Target sequence (DUF3168 domain-containing protein, possibly a single domain): MSHPLPDLQKLVIDYLNRPGIVQGLEGELAGTTVGGVRPSTEEDPHPYVLVLATGGPGQHDRVLYTAQITIDSYAPTSWWAGELARRVGDAVHALPSADGPVAVVQSPAPAELPDPDTDLRRYTATYQVTAKLGVAA

Starting binder sequence (75-residue minibinder): SEEQEEYIEQLREDEEYVMEQTREMFDNAIEQYRRRNPDDPDLDRRIRLAREREREQLAYLQVFFDDLLAEARAS

The site on the target ran from the R62–V63 loop across strands carrying L64, T66, P101–Q106, Q128, T130 and K132 to a loop at S107–P108. The binder's first helix reached from one loop to the other, while its second lay along target P101–P108. All structures were computed, and each substitution's effect was inferred from modelling rather than measured.

## Round 1

The Q57→S + F64→W variant was predicted to bind more tightly than the starting design. On the second helix, W64 kept phenylalanine's contacts with target P101, V102 and A103 and added target L64 and T130. S57 stayed against target V105 but lost a hydrogen bond to the Q106 backbone. The larger ring plausibly covered this mostly nonpolar patch better, though neither substitution was tested alone. Both were carried forward.

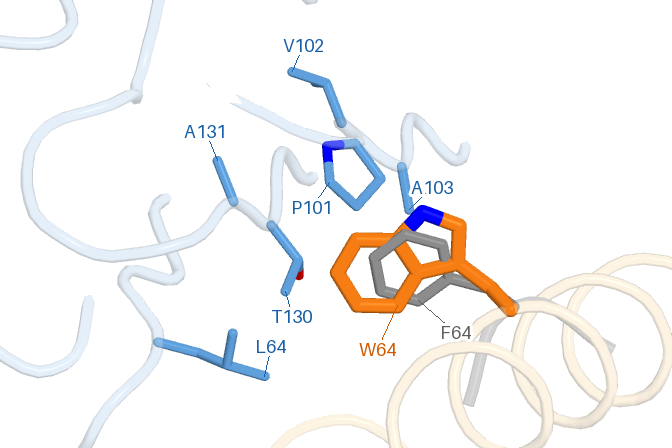
F64→W beside target L64, P101–A103 and T130, with the old side chain gray, the new one orange and target residues blue. Throughout, dashed lines are the polar contacts of just the one model drawn; the text follows the consensus of the predictions, so the two can differ.

## Round 2

Set against the running best, Y17→V + M25→R was inferior in predicted binding. On the first helix, V17 lost tyrosine's packing with target P57 and R62. R25 hydrogen-bonded to target Q128 but gave up methionine's contacts with V105 and S107, and binder F26 also left V105. The new bond apparently did not repay the lost packing.

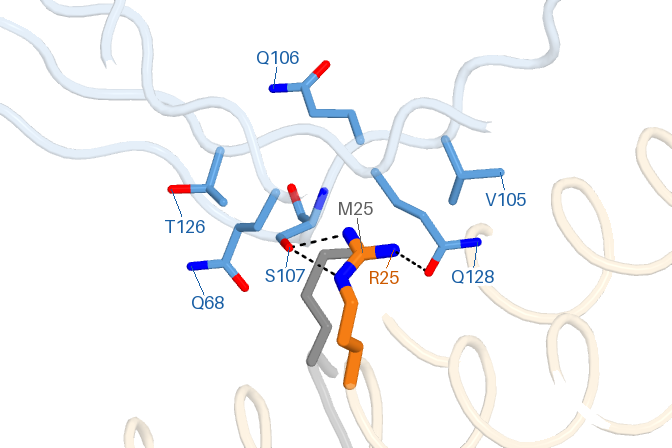
M25→R near target V105, S107 and Q128.

## Round 3

L11→M + Y17→P + L61→F + E71→K was expected to weaken the complex greatly. No reliable placement emerged, so new contacts could not be read. Binder L11 had rested on target V63 and L64, and binder L61 on V105. Proline, lacking a backbone NH, may also have disrupted the first helix.

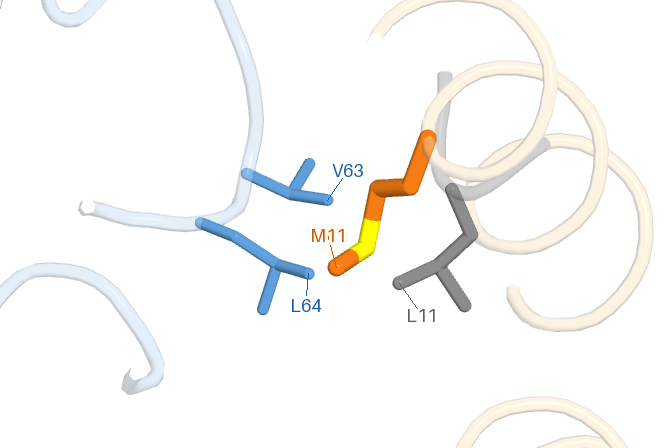
L11→M near target V63 and L64, laid onto the earlier design's pose.

## Round 4

Predicted affinity after Y17→W + V18→A + L61→I + F65→W fell far below the running best. The model could not settle on a binding position. Binder F65 had lain against target L64, where tryptophan might have been too bulky, but the cause remained unresolved.

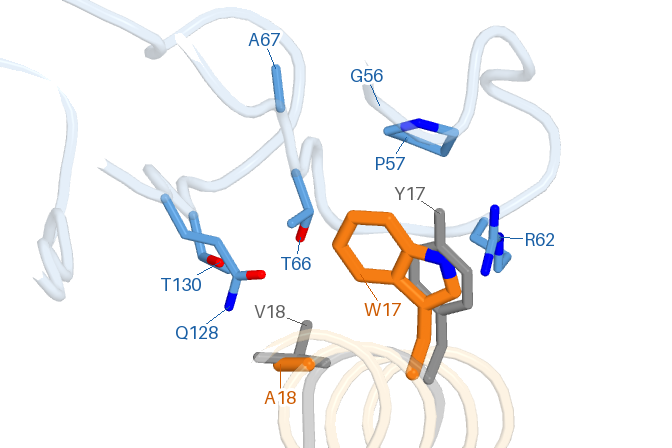
Y17→W + V18→A near target P57, R62, T66 and Q128, laid onto the earlier design's pose.

## Round 5

The modelled grip of Q10→L + Y17→D + D40→S + R53→Q was tighter than before. L10 touched target R62 as well as V63, and D17 traded aromatic packing for a salt bridge with R62. Q53 hydrogen-bonded to the target backbone at Q106 and S107, where arginine had made no steady contact. Loop position 40 stayed clear of the target. Gains at both ends of the site probably contributed, and all four substitutions were kept.

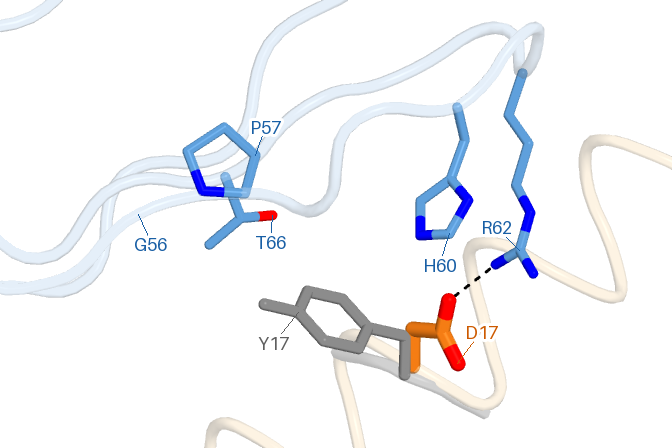
Y17→D near target P57, H60 and R62.

## Round 6

The Y7→S + E13→L + D14→Y + F26→W variant was predicted to bind far less tightly than the running best. Its placement was uncertain. Binder Y7 had covered target V63, E13 and D14 had formed salt bridges with R62, and D14 had hydrogen-bonded to the V63 and L64 backbone. Changing all three plausibly loosened the hold on this loop.

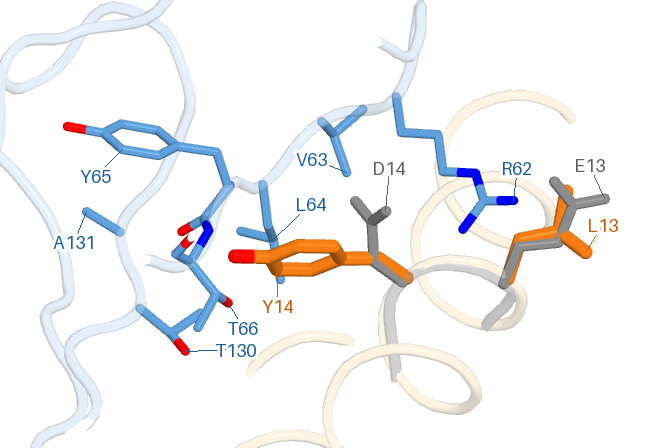
E13→L + D14→Y near target R62, V63 and L64, laid onto the earlier design's pose.

## Round 7

Compared with the running best, L11→M + V18→E + S57→D + Y60→W proved far inferior in computed binding. No dependable binding geometry was found. Binder V18 had grazed target T66, Q128 and T130, and S57 had touched V105. Carboxylates may have been costly to bury there, although the changes at 11 and 60 also involved contact residues.

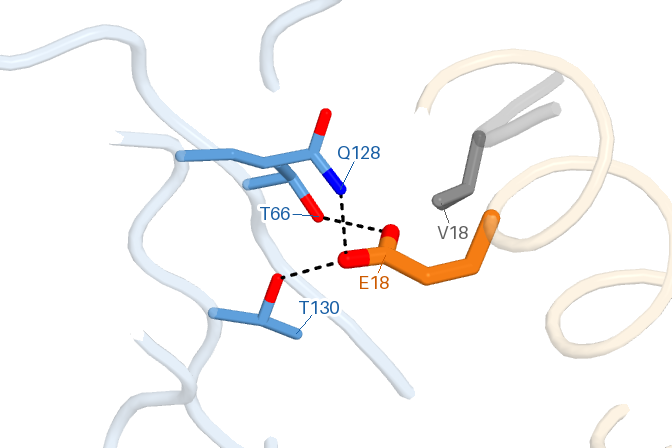
V18→E near target T66, Q128 and T130.

## Round 8

D17→G + F26→K + Y60→F + F65→Q was expected to weaken the complex substantially. G17 lost the salt bridge to target R62, and Q65 left target L64. Without its hydroxyl, F60 lost the hydrogen bond to the target's V104 backbone and touched only A103. K26 bonded to the target's Q106 backbone but abandoned P108. The losses spanned the site, so no single cause stood out.

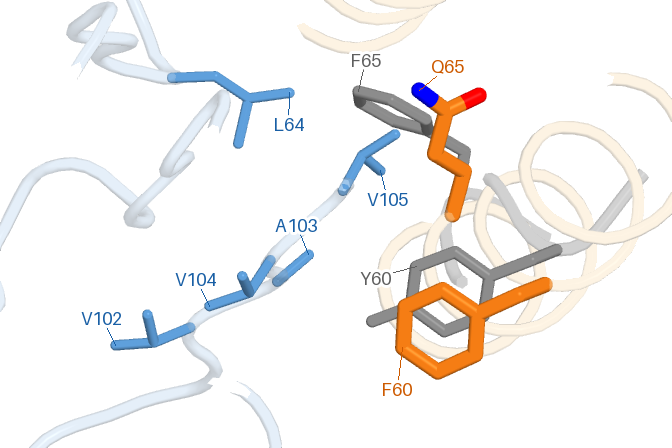
Y60→F + F65→Q near target L64 and V102–V105.

## Round 9

Computed affinity following E13→P + D14→E + F26→W dropped sharply against the running best. P13 lost contact with target R62. The longer E14 still bonded to the loop backbone but brought its negative charge close to target D61, and no salt bridge to R62 survived. W26 kept target P108. Charge repulsion and a proline within the helix were both plausible causes.

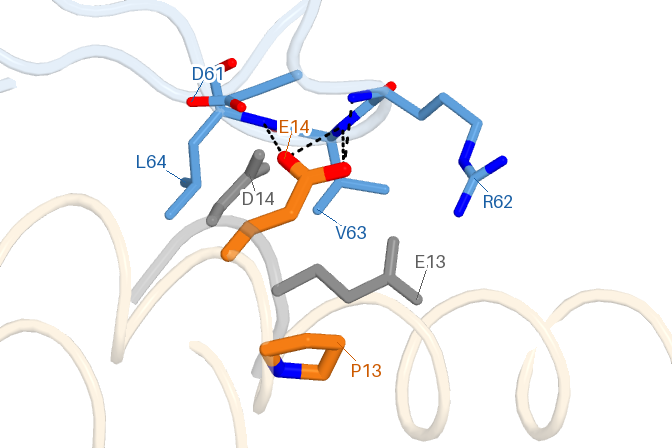
E13→P + D14→E beside target D61–L64.

## Round 10

The predicted grip of L11→V + A29→I + Y60→M + L68→M was much looser than before. The shorter V11 only grazed target V63 and lost L64. M60 touched target V104 but lost tyrosine's hydrogen bond and its packing on A103 and V105. I29 and M68 gained target S107 and L64 respectively, apparently too little to compensate.

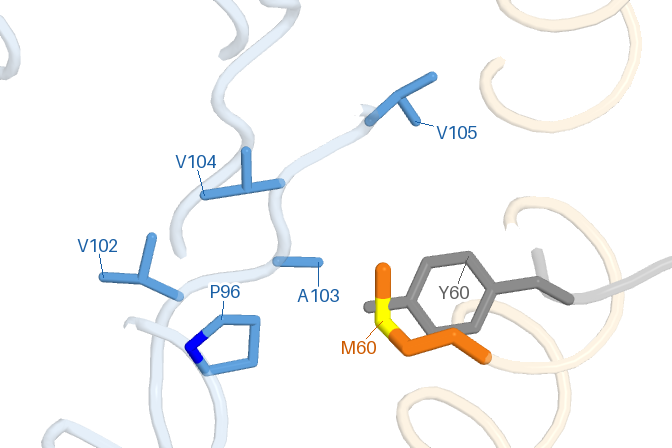
Y60→M near target A103, V104 and V105.

## Round 11

The D14→Q + R36→H variant was predicted to bind about as tightly as the running best, and was not adopted. Neutral Q14 hydrogen-bonded to the target backbone at D61, V63 and L64. Binder positions 13 and 14 both lost their salt bridges to target R62, and H36 left target L113. Backbone bonding without a repelling charge may have made those bridges dispensable.

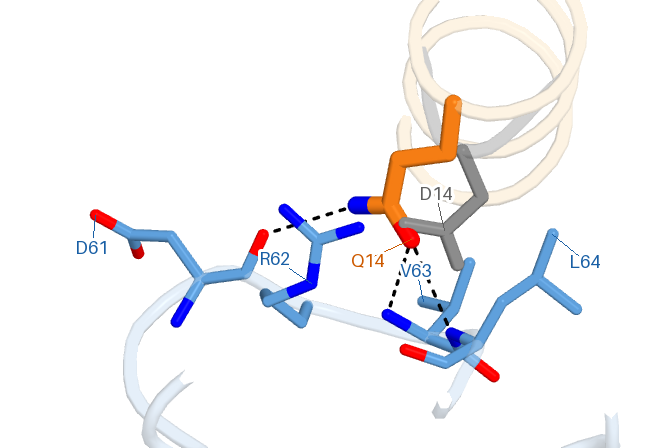
D14→Q beside target D61–L64.

## Round 12

Set against the running best, Q21→D + S57→R + E71→Q showed inferior modelled binding. D21 swapped light contacts around target T66 for P57, R57 still touched V105, and Q71 lost a marginal contact with K132. Binder Q53 also lost its bond to the target's Q106 backbone, perhaps disturbed by the long arginine one turn away.

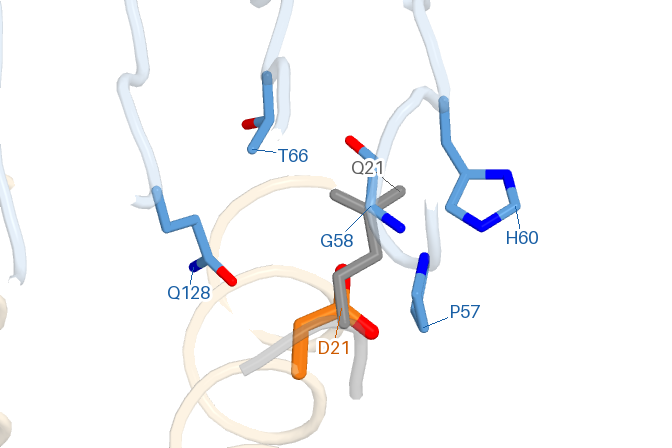
Q21→D near target P57, T66 and Q128.

## Round 13

L10→Y + D17→N + Q53→N was expected to weaken the complex severely. The variant could not be placed with confidence. N17 lacked the charge that had paired with target R62, and N53 may have been too short to reach the Q106–S107 backbone, but neither explanation could be checked.

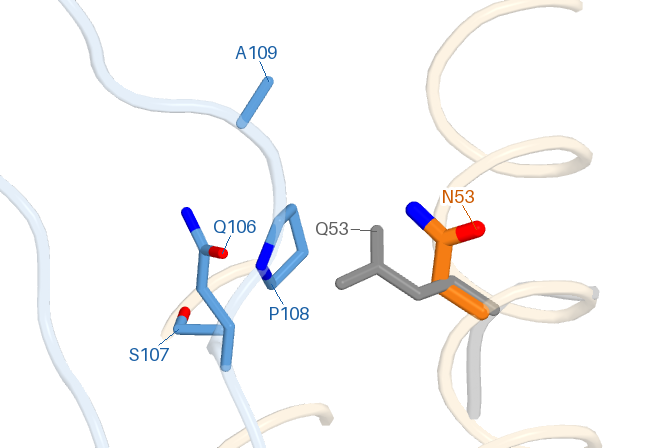
Q53→N near target Q106–P108, laid onto the earlier design's pose.

## Round 14

Predicted affinity after E13→I + D14→N + A29→L + E71→N decreased steeply from the running best. I13 and N14 both lost target R62, and N14 kept its backbone bond to L64 but not V63. L29 touched target S107 instead of P108, which binder A50 also left. Both ends of the interface seemed to have slipped.

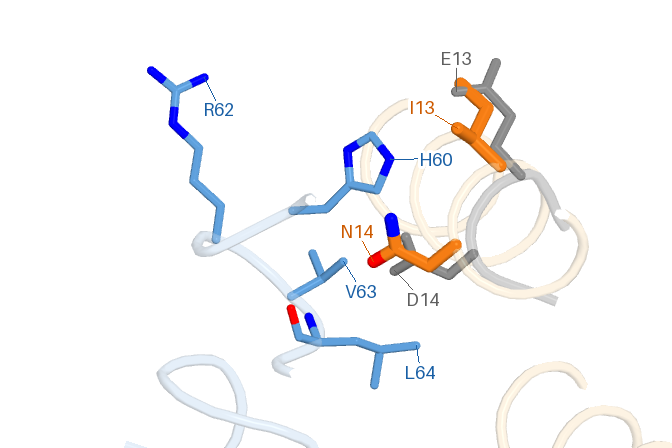
E13→I + D14→N beside target H60 and R62–L64.

## Round 15

The modelled grip of F65→L + E71→S was about the same as before, and the running best stood. The smaller L65 only brushed target L64, and S71 lost a faint contact with K132. Neither the aromatic ring nor that peripheral charge appeared essential.

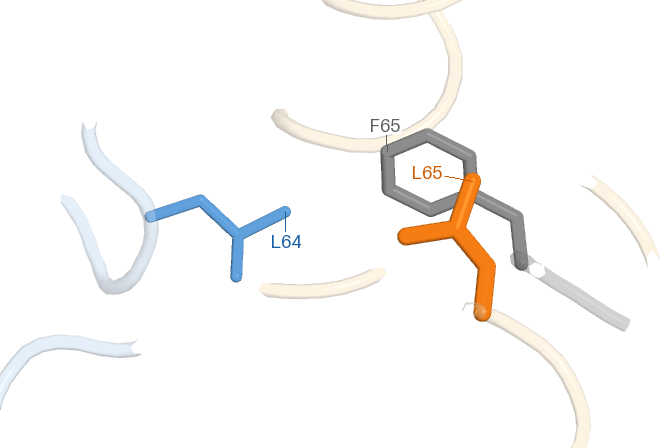
F65→L near target L64.

## Round 16

The E6→R + E13→L + Q21→M variant was predicted to bind more tightly than the running best. M21 packed against target T66, which glutamine had only grazed. L13 gave up a salt bridge but still lay against target R62, and position 6 made no steady contact. Added nonpolar packing was a plausible but unisolated cause. The gain also suggested that E13→L alone did not explain round 6. All three substitutions were kept.

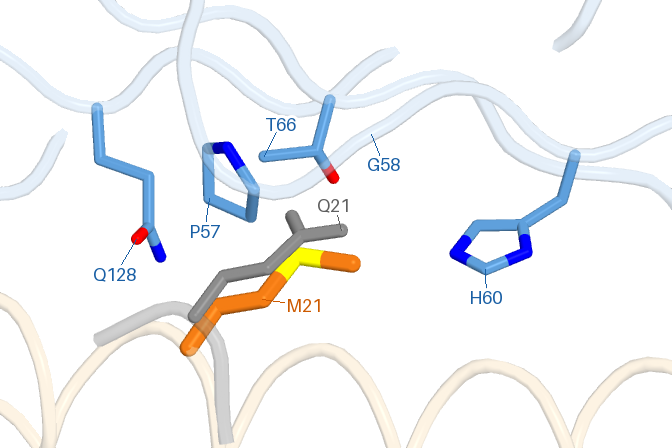
Q21→M near target P57, T66 and Q128.

## Round 17

Compared with the running best, F26→Y + F65→L + L68→K was inferior in predicted binding. Y26 gained a hydrogen bond to the target's Q106 backbone and kept P108, but lost V105. L65 again only brushed target L64, while K68 touched P101. Since F65→L had been tolerated in round 15, positions 26 and 68 were the likelier causes.

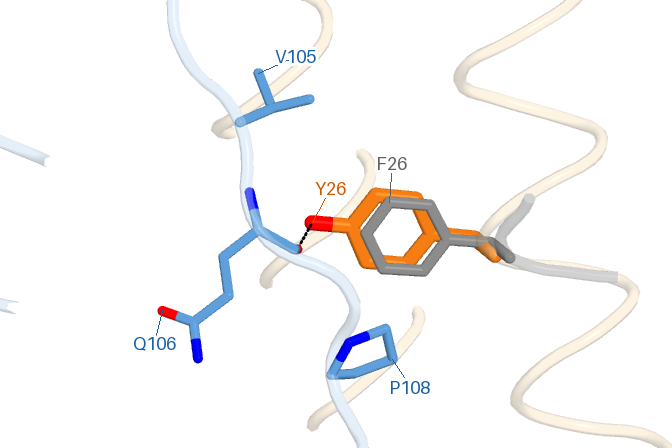
F26→Y near target V105, Q106 and P108.

## The design and its target

The best design combined rounds 1, 5 and 16. It had a confidently modelled interface and was predicted to bind far better than the start.

Final binder sequence: SEEQERYIELLRLDEEDVMEMTREMFDNAIEQYRRRNPDSPDLDRRIRLAREQERESLAYLQVWFDDLLAEARAS

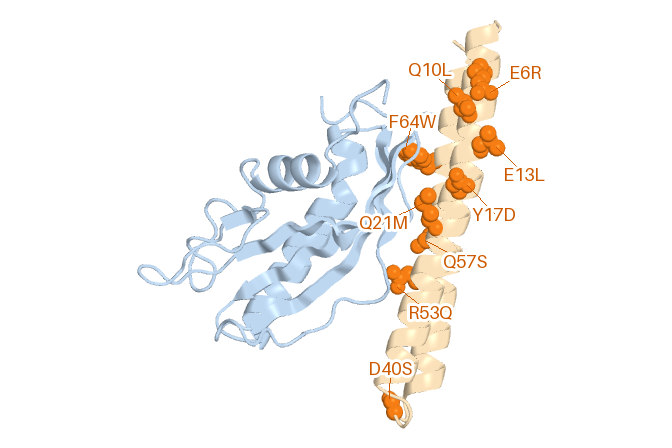
The whole final complex, with the target pale blue, the binder pale orange and side chains that differ from the start as orange spheres.

Because substitutions came in groups, these preferences remained inferences. Around target R62–L64, the predictions favored hydrophobic side chains at binder 7, 10, 11 and 13, an acidic D17 for R62, and aspartate or glutamine at 14 to bond with the backbone. Across the strands, they favored binder M21 on target T66, a large aromatic W64 over P101–A103, and Y60 both packing and bonding to the V104 backbone. Binder 65 accepted phenylalanine or leucine. Around target V105–P108, they favored nonpolar M25, F26 and L61, small residues at 29 and 57, and Q53 as a backbone partner.

The predictions argued against prolines within the first helix, a longer acid at binder 14 near target D61, and replacing L11 or Y60. Variants that gained a hydrogen bond at binder 25 or 26 while surrendering nonpolar packing also fared worse.